Changing a nanobody against a ParE-like toxin

The target is a ParE-like toxin domain-containing protein from the PVC group: MTSHALKSFWKCYDKLPAHIQKLADKNFALFKGNPWHPSLGFSKKGEIYTVEIGRSYRALARERNGHYYWFWIGTHEEYNKFQF

Starting nanobody (both chains are numbered sequentially): QVQLVESGGGSVQAGGSLRLSCAASGRTFFLEAMAWFRQAPGKERENVAVIRLDGGSTYYAESVKGRFTISRDNAKNTVYLQMNSLKPEDTAVYYCAALRSFIGDLTPAKNYDYWGQGTQVTVSS

The predicted pose of the binder on its target:
Amino acid sequence: MTSHALKSFWKCYDKLPAHIQKLADKNFALFKGNPWHPSLGFSKKGEIYTVEIGRSYRALARERNGHYYWFWIGTHEEYNKFQF
Amino acid sequence: QVQLVESGGGSVQAGGSLRLSCAASGRTFFLEAMAWFRQAPGKERENVAVIRLDGGSTYYAESVKGRFTISRDNAKNTVYLQMNSLKPEDTAVYYCAALRSFIGDLTPAKNYDYWGQGTQVTVSS
């Protein structure tokens, strides 16, 4: 499963607490091996794919031709404000 | 939190060959591309070669096409620069660089997030 991270993702990522950055790294490694791993909560809303980063964080991607382009990571509260 | 370590530099006579290696460690599974840059005294750092880590596509500066080859080890985050038919003009410090963001233009140095400390290549006439 092929993932890429956009500059917009890294801008968000760089602002995260260090322990959340480490958890995101772990979850990206899991996604590469098995995107359906139970701890990821991988799902689709509209045209946007989501994964869980612990209980309080989410990451978002768009998919094109079997490739996932991660463009955002942030708090669950910010995620709830997204228009899908 | 990516470390890049270059090796393989040294001195060689014109027409000779050298092979540079760059080992990446740390948070490497997200890297999009690795590249070689070089900087001669008094000159700006310039791109030499790029390899995308997804799919392995490559780019070469015009001054090195046909003489230099960038490649990677599938099992490791290590890239190589095979430098053949070396000229005195190739004398420079060679830097390995790595990029974490998905972007279209892989040649500007400013786009690269991680850099090695460099390895000296000296080509004598």

Every structure here, and the effect of every change, is computed rather than measured.

1. The first parent, or best design so far, is the starting nanobody. Its Phe29 (CDR1) packs on target Phe28. In CDR3, Arg100 packs and makes a backbone hydrogen bond with target Trp10 and salt-bridges target Asp14, while Phe102 lies on target His4, Leu6 and Tyr69, pairing backbones with Ala5. Does F29L/R100E/F102L reduce binding? Prediction: yes, sharply. No reliable pose emerges. Two aromatic rings are gone, and Glu100 would probably repel target Asp14.

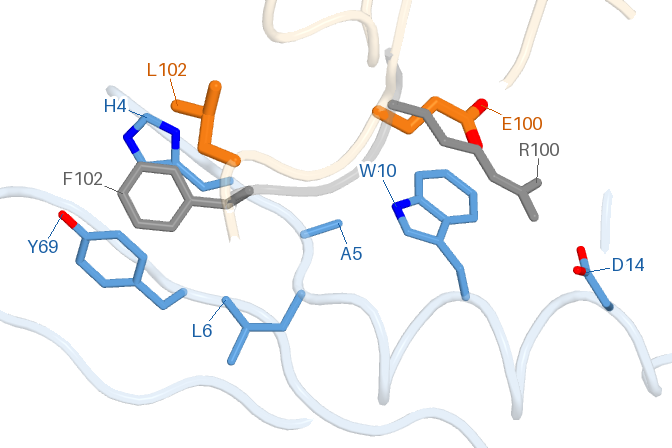
R100E and F102L laid onto the parent's pose near target His4, Trp10, Asp14 and Tyr69, with old side chains gray, new ones orange and target residues blue. These views use one predicted model apiece and draw its polar contacts as dashes; the text follows the consensus of the predictions, so the two can differ.

2. The binder's Phe30 (CDR1) rests on target Trp10, Phe102 covers the target's His4 strand, and Asn111 (CDR3) grazes target Lys7. Is binding lost with F30N/F102L/N111S? Prediction: yes, it declines steeply. The binder cannot be placed with confidence, perhaps because polar Asn and smaller Leu cover less hydrophobic surface than the rings did.

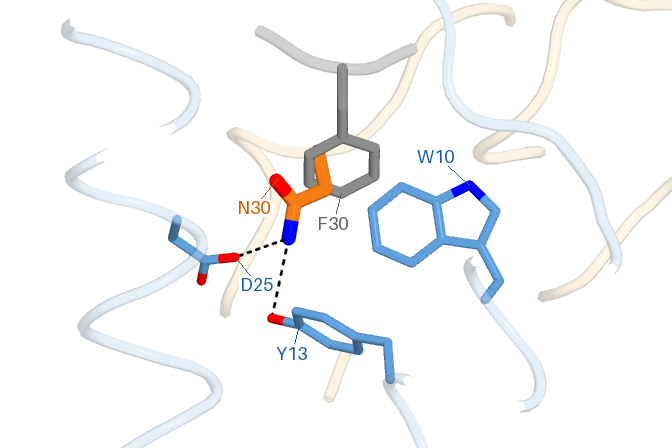
F30N beside target Trp10, Tyr13 and Asp25.

3. In CDR1, Arg27 hydrogen-bonds to target Tyr13 and salt-bridges target Asp25, and Glu32 hydrogen-bonds to target His4. Arg100 engages target Trp10 and Asp14. Does R27Y/E32T/R100Y strengthen the binder's hold? Prediction: no, it gets much weaker. The pose is uncertain. Neutral tyrosines cannot replace either salt bridge, which may contribute.

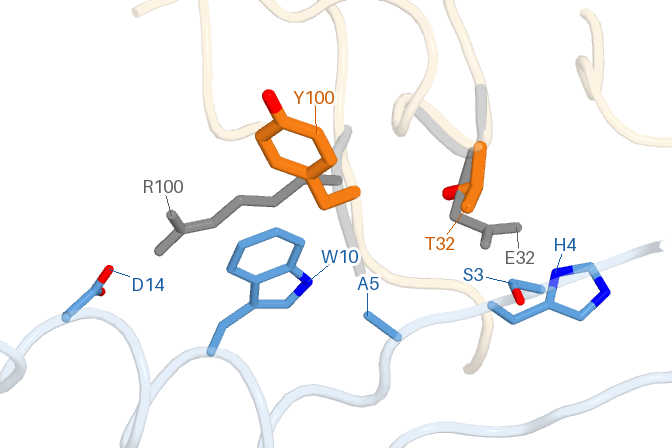
R100Y and E32T laid onto the parent's pose near target His4, Trp10 and Asp14.

4. The binder's Asp54 (CDR2) touches target Thr2 and hydrogen-bonds to His4. Phe102 lies on that same strand, and Gly104 (CDR3) has no steady contact. Can D54L/F102Y/G104D be regarded as beneficial? Prediction: yes, and this candidate becomes the parent. Leu54 touches only target Thr2, Tyr102 keeps all the contacts Phe made, and Asp104 makes no lasting contact. The contacts do not explain the gain.

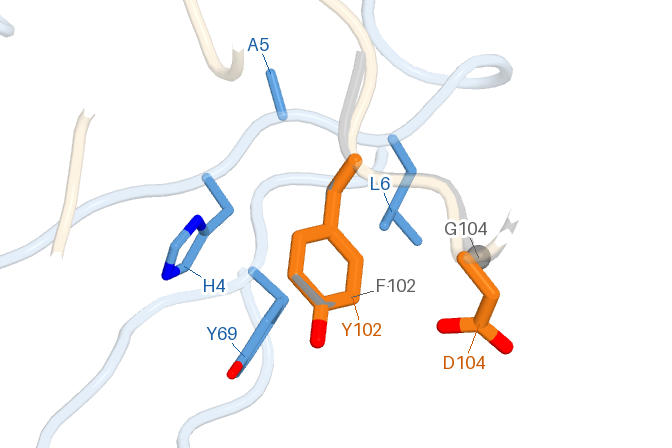
F102Y and G104D with target His4, Ala5, Leu6 and Tyr69.

5. The parent's Phe29 now packs on target Phe28, Ala29 and Lys32, Phe30 on target Trp10, Asp25 and Phe28, and Ser101 (CDR3) on target Lys7. Does F29W/F30I/S101K at least match the parent? Prediction: no, it falls far short. No dependable pose is found. Reshaping both rings may spoil their fit, and Lys101 would face the like charge of target Lys7.

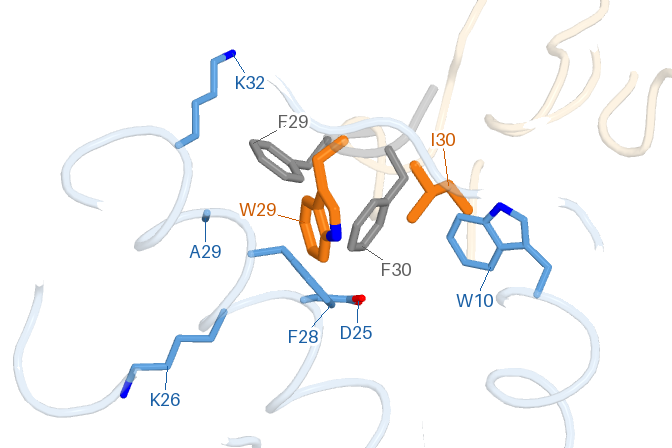
F29W and F30I laid onto the parent's pose near target Trp10, Asp25, Phe28 and Lys32.

6. The binder's Tyr102 packs on target His4, Leu6 and Tyr69, and Ile103 (CDR3) on target Lys7. Does Y102F/I103V reduce binding? Prediction: yes, greatly. Phe102 loses target Leu6 and Val103 loses target Lys7, although Ser101 gains a hydrogen bond to that lysine's backbone. Trimming both side chains plausibly loosens the loop's packing.

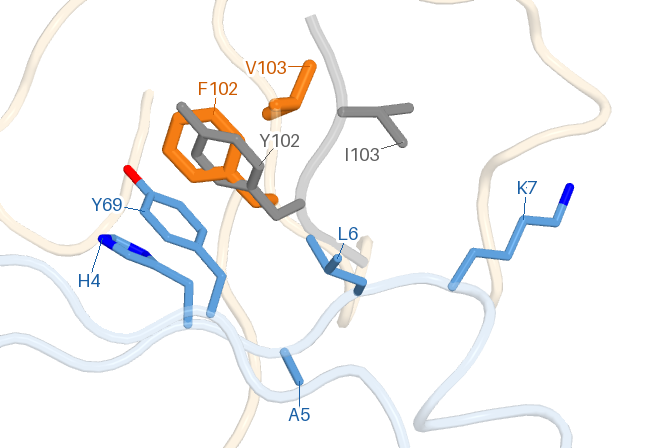
Y102F and I103V with target His4, Leu6, Lys7 and Tyr69.

7. The binder's Phe30 sits against target Trp10, Asp25 and Phe28, and Tyr102 against target His4, Leu6 and Tyr69. Is binding lost with F30Y/Y102K? Prediction: yes, it drops heavily. The complex has no trustworthy arrangement. A hydroxyl at 30 may be hard to bury, and Lys102 offers no ring for packing.

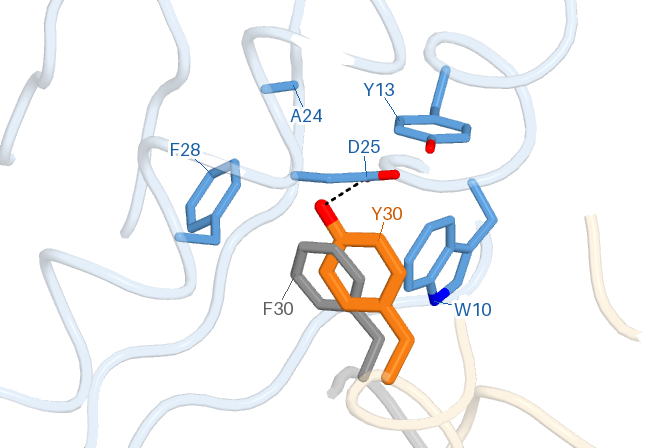
F30Y among target Trp10, Tyr13, Asp25 and Phe28.

8. The parent's Arg27 hydrogen-bonds to target Tyr13 and Gln21 and pairs with Asp25. Phe30 and Arg100 both touch target Trp10, and Arg100 also pairs with target Asp14. Does R27Y/F30M/R100I strengthen the hold? Prediction: no, it weakens greatly. The pose is unresolved, possibly because both salt bridges and a flat partner for target Trp10 vanish together.

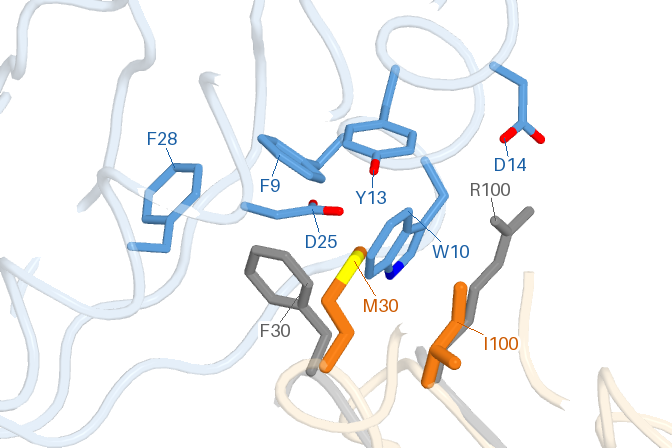
F30M and R100I laid onto the parent's pose near target Trp10, Asp14 and Phe28.

9. The binder's Phe29 packs on the target's Phe28 helix, Arg100 engages target Trp10 and Asp14, and Ile103 touches target Lys7. Is F29R/R100D/I103Y beneficial? Prediction: no, it is highly detrimental. No credible pose results. Like charges are a likely cause: Asp100 would face target Asp14, and Arg29 target Lys32.

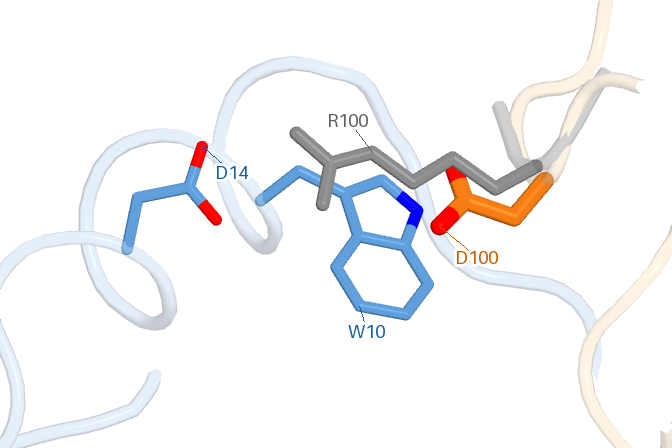
R100D laid onto the parent's pose beside target Trp10 and Asp14.

10. The binder's Thr28 (CDR1), Asp105 and Pro108 (both CDR3) have no steady target contact. Does T28L/D105G/P108D do at least as well as the parent? Prediction: yes, it surpasses the parent and replaces it. The new residues also lack steady contacts, but CDR1 rearranges. Arg27 gains target Trp10 while losing its Tyr13 hydrogen bond and Asp25 salt bridge, Phe29 trades target Ala29 for Asp25, and Phe30 reaches target His4. The benefit may come indirectly, through loop shape.

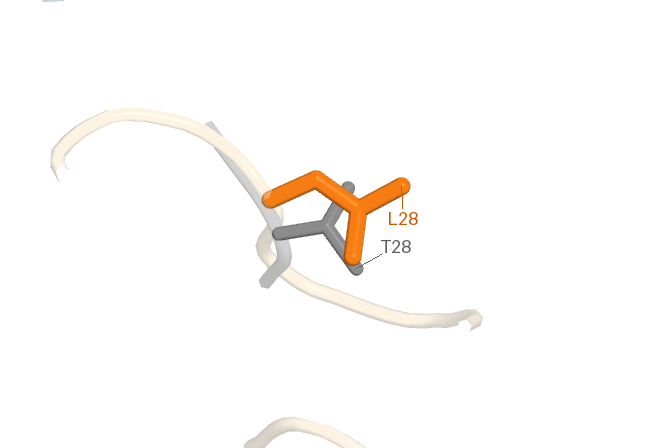
T28L, with no target residue close enough to be drawn.

11. The binder's Glu32 hydrogen-bonds to target His4, Leu54 brushes target Thr2, His4 and His67, and Tyr102 pairs backbones with target Ala5 while packing nearby. Does E32Y/L54D/Y102D reduce binding? Prediction: yes, severely. The binder shifts: Tyr32 moves to target Trp10, Asp54 has no steady partner, and Asp102 merely hydrogen-bonds to target His4. Phe29 also leaves target Phe28. The new CDR1 contacts apparently cannot make up for the lost strand pairing and packing.

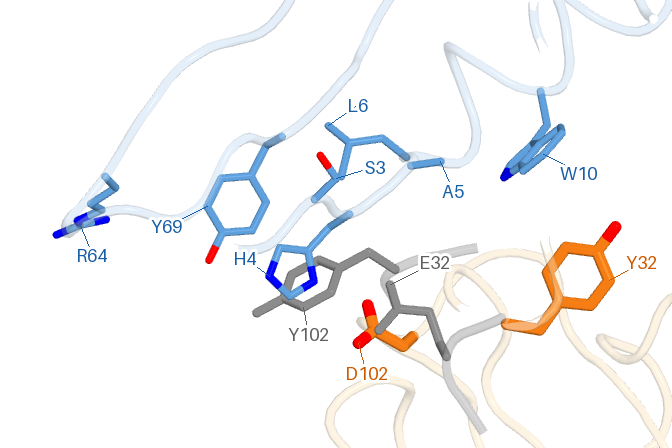
Y102D and E32Y with target His4, Ala5, Trp10 and Tyr69.

12. The parent's Phe29 packs on target Asp25 and Phe28, and Ser101 on target Lys7. Is binding lost with F29I/S101R? Prediction: yes, it declines sharply. Placement becomes unreliable. Branched Ile may fit the helix less well than a ring, and Arg101 brings positive charge toward target Lys7.

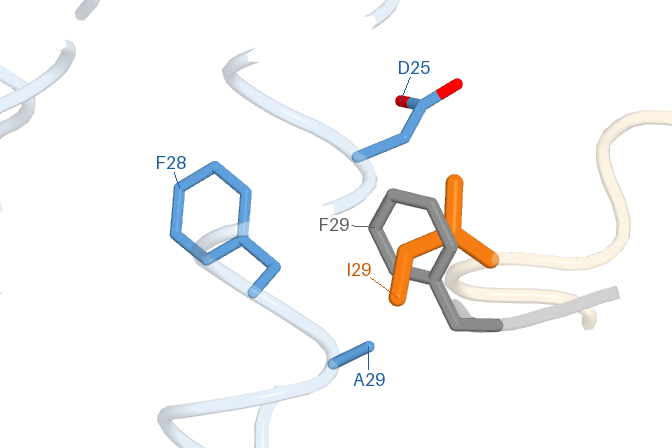
F29I beside target Asp25, Phe28 and Ala29.

13. The binder's Arg100 engages target Trp10 and Asp14, and Tyr102 covers target His4, Leu6 and Tyr69. Does R100W/Y102F strengthen the hold? Prediction: no, it becomes far weaker. No pose is convincing. The starting nanobody docked with Phe102, so the lost salt bridge is a natural suspect, though this candidate does not isolate it.

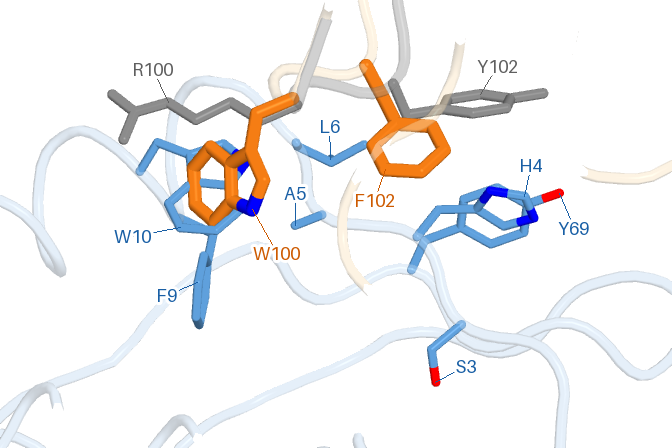
Y102F and R100W laid onto the parent's pose near target His4, Trp10 and Tyr69.

14. The parent's Arg27 packs on target Trp10 and Asp25, without a salt bridge, and Ser101 touches target Lys7. Is R27F/S101T beneficial? Prediction: yes, and it becomes the parent. Phe27 packs on target Asp25 and Phe28, and Thr101 on target Lys7 and Trp10. Phe29 exchanges target Asp25 for Ser3 and Lys32, while Ile103 leaves target Lys7. The added ring and methyl group may both improve packing on the target's aromatic residues.

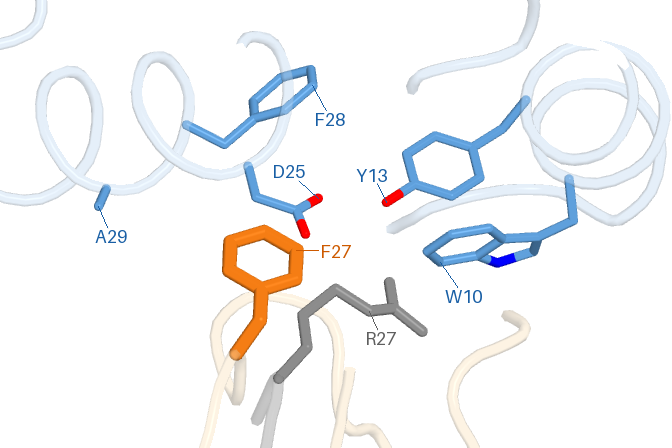
R27F with target Trp10, Asp25 and Phe28.

15. The binder's Phe29 now touches target Ser3, Phe28 and Lys32, and Tyr102 still lies on the target's His4 strand. Does F29E/Y102K at least equal the parent? Prediction: no, it falls short. Glu29 salt-bridges target Lys32 but loses Ser3 and Phe28. Lys102 keeps the contacts Tyr made, Thr101 gains target Leu6, and Phe30 loses target His4. The new charge pair seemingly does not repay the loss of two rings.

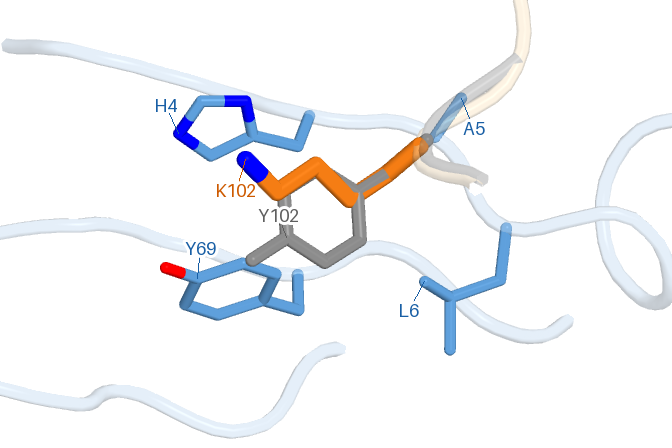
Y102K with target His4, Ala5, Leu6 and Tyr69.

16. The parent's Phe30 is surrounded by target Ser3, His4, Ala5, Phe9, Trp10, Phe28 and Trp70. Glu32 hydrogen-bonds to target His4, which Tyr102 also packs on. Does F30Y/E32D/Y102A reduce binding? Prediction: yes, drastically. The pose is indeterminate. The largely hydrophobic pocket may reject a hydroxyl, Asp32 may be too short, and Ala102 offers little packing.

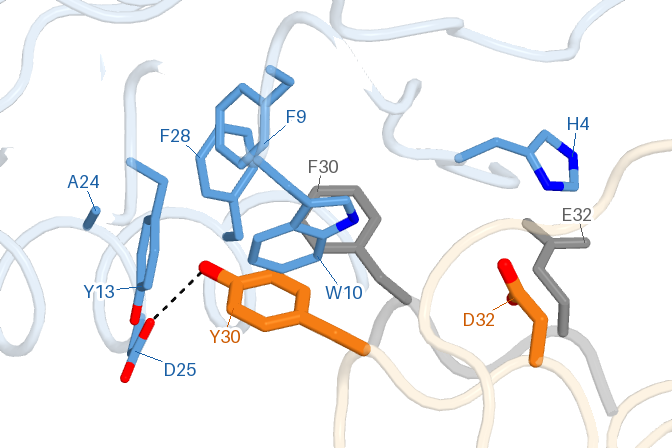
F30Y and E32D with target His4, Phe9, Trp10 and Phe28.

17. The binder's Thr101 packs on target Lys7 and Trp10, and Tyr102 on target His4, Leu6 and Tyr69. Is binding lost with T101I/Y102W? Prediction: yes, it declines. Both larger residues keep the same partners, including the backbone bond to target Ala5, so the contacts do not explain the decline.

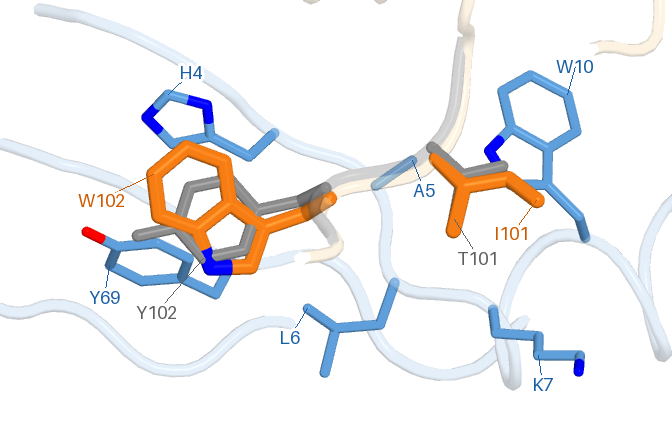
Y102W and T101I with target His4, Lys7, Trp10 and Tyr69.

18. The binder's Phe27 packs on target Asp25 and Phe28, while Glu32 and Tyr102 both engage target His4. Does F27W/E32T/Y102R strengthen the hold? Prediction: no, it weakens greatly. No firm pose is obtained. Trp27 may crowd the helix, and Thr32 and Arg102 may fit target His4 poorly.

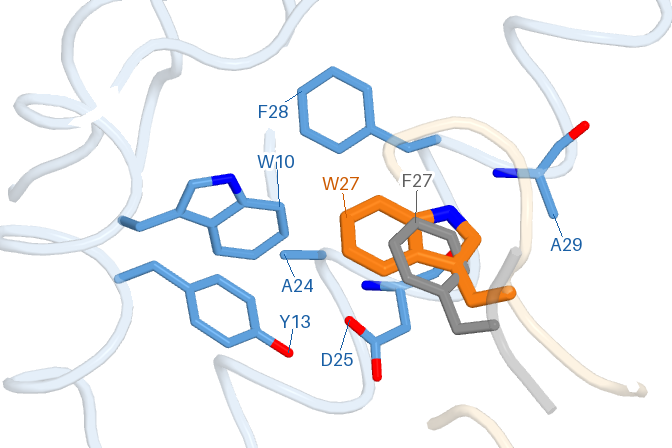
F27W near target Trp10, Asp25 and Phe28.

The best design is candidate 14, which carries the changes from candidates 4 and 10 as well. It has a confidently modelled interface and is predicted to bind far better than the start: QVQLVESGGGSVQAGGSLRLSCAASGFLFFLEAMAWFRQAPGKERENVAVIRLLGGSTYYAESVKGRFTISRDNAKNTVYLQMNSLKPEDTAVYYCAALRTYIDGLTDAKNYDYWGQGTQVTVSS

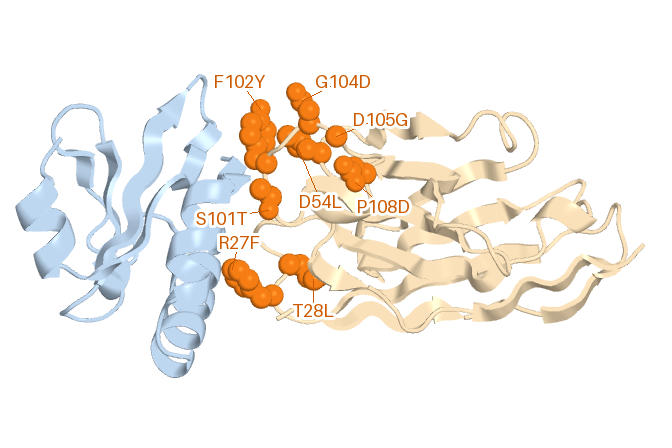
The whole final complex, with the target pale blue, the binder pale orange and side chains that differ from the start as orange spheres.

Because changes always came in groups, preferences at single positions are inferences. The predictions favor three phenylalanines in CDR1: Phe27 and Phe29 against the target's Phe28 helix, and Phe30 in the pocket lined by target Phe9, Trp10, Phe28 and Trp70. They also favor Glu32 for its hydrogen bond to target His4. In CDR3 they favor Arg100 against target Trp10 and Asp14, a small residue such as Thr at 101, and Tyr102 packed on target His4, Leu6 and Tyr69 with its backbone paired to Ala5.

They disfavor replacing Phe29, Phe30, Glu32 or Arg100, putting acids near target Asp14, and putting long basic side chains near target Lys7. Tryptophan in place of a smaller ring never appeared in an improved candidate. Binder positions outside the interface, such as 28, 105 and 108, are worth varying, since they may influence how the loops meet the target.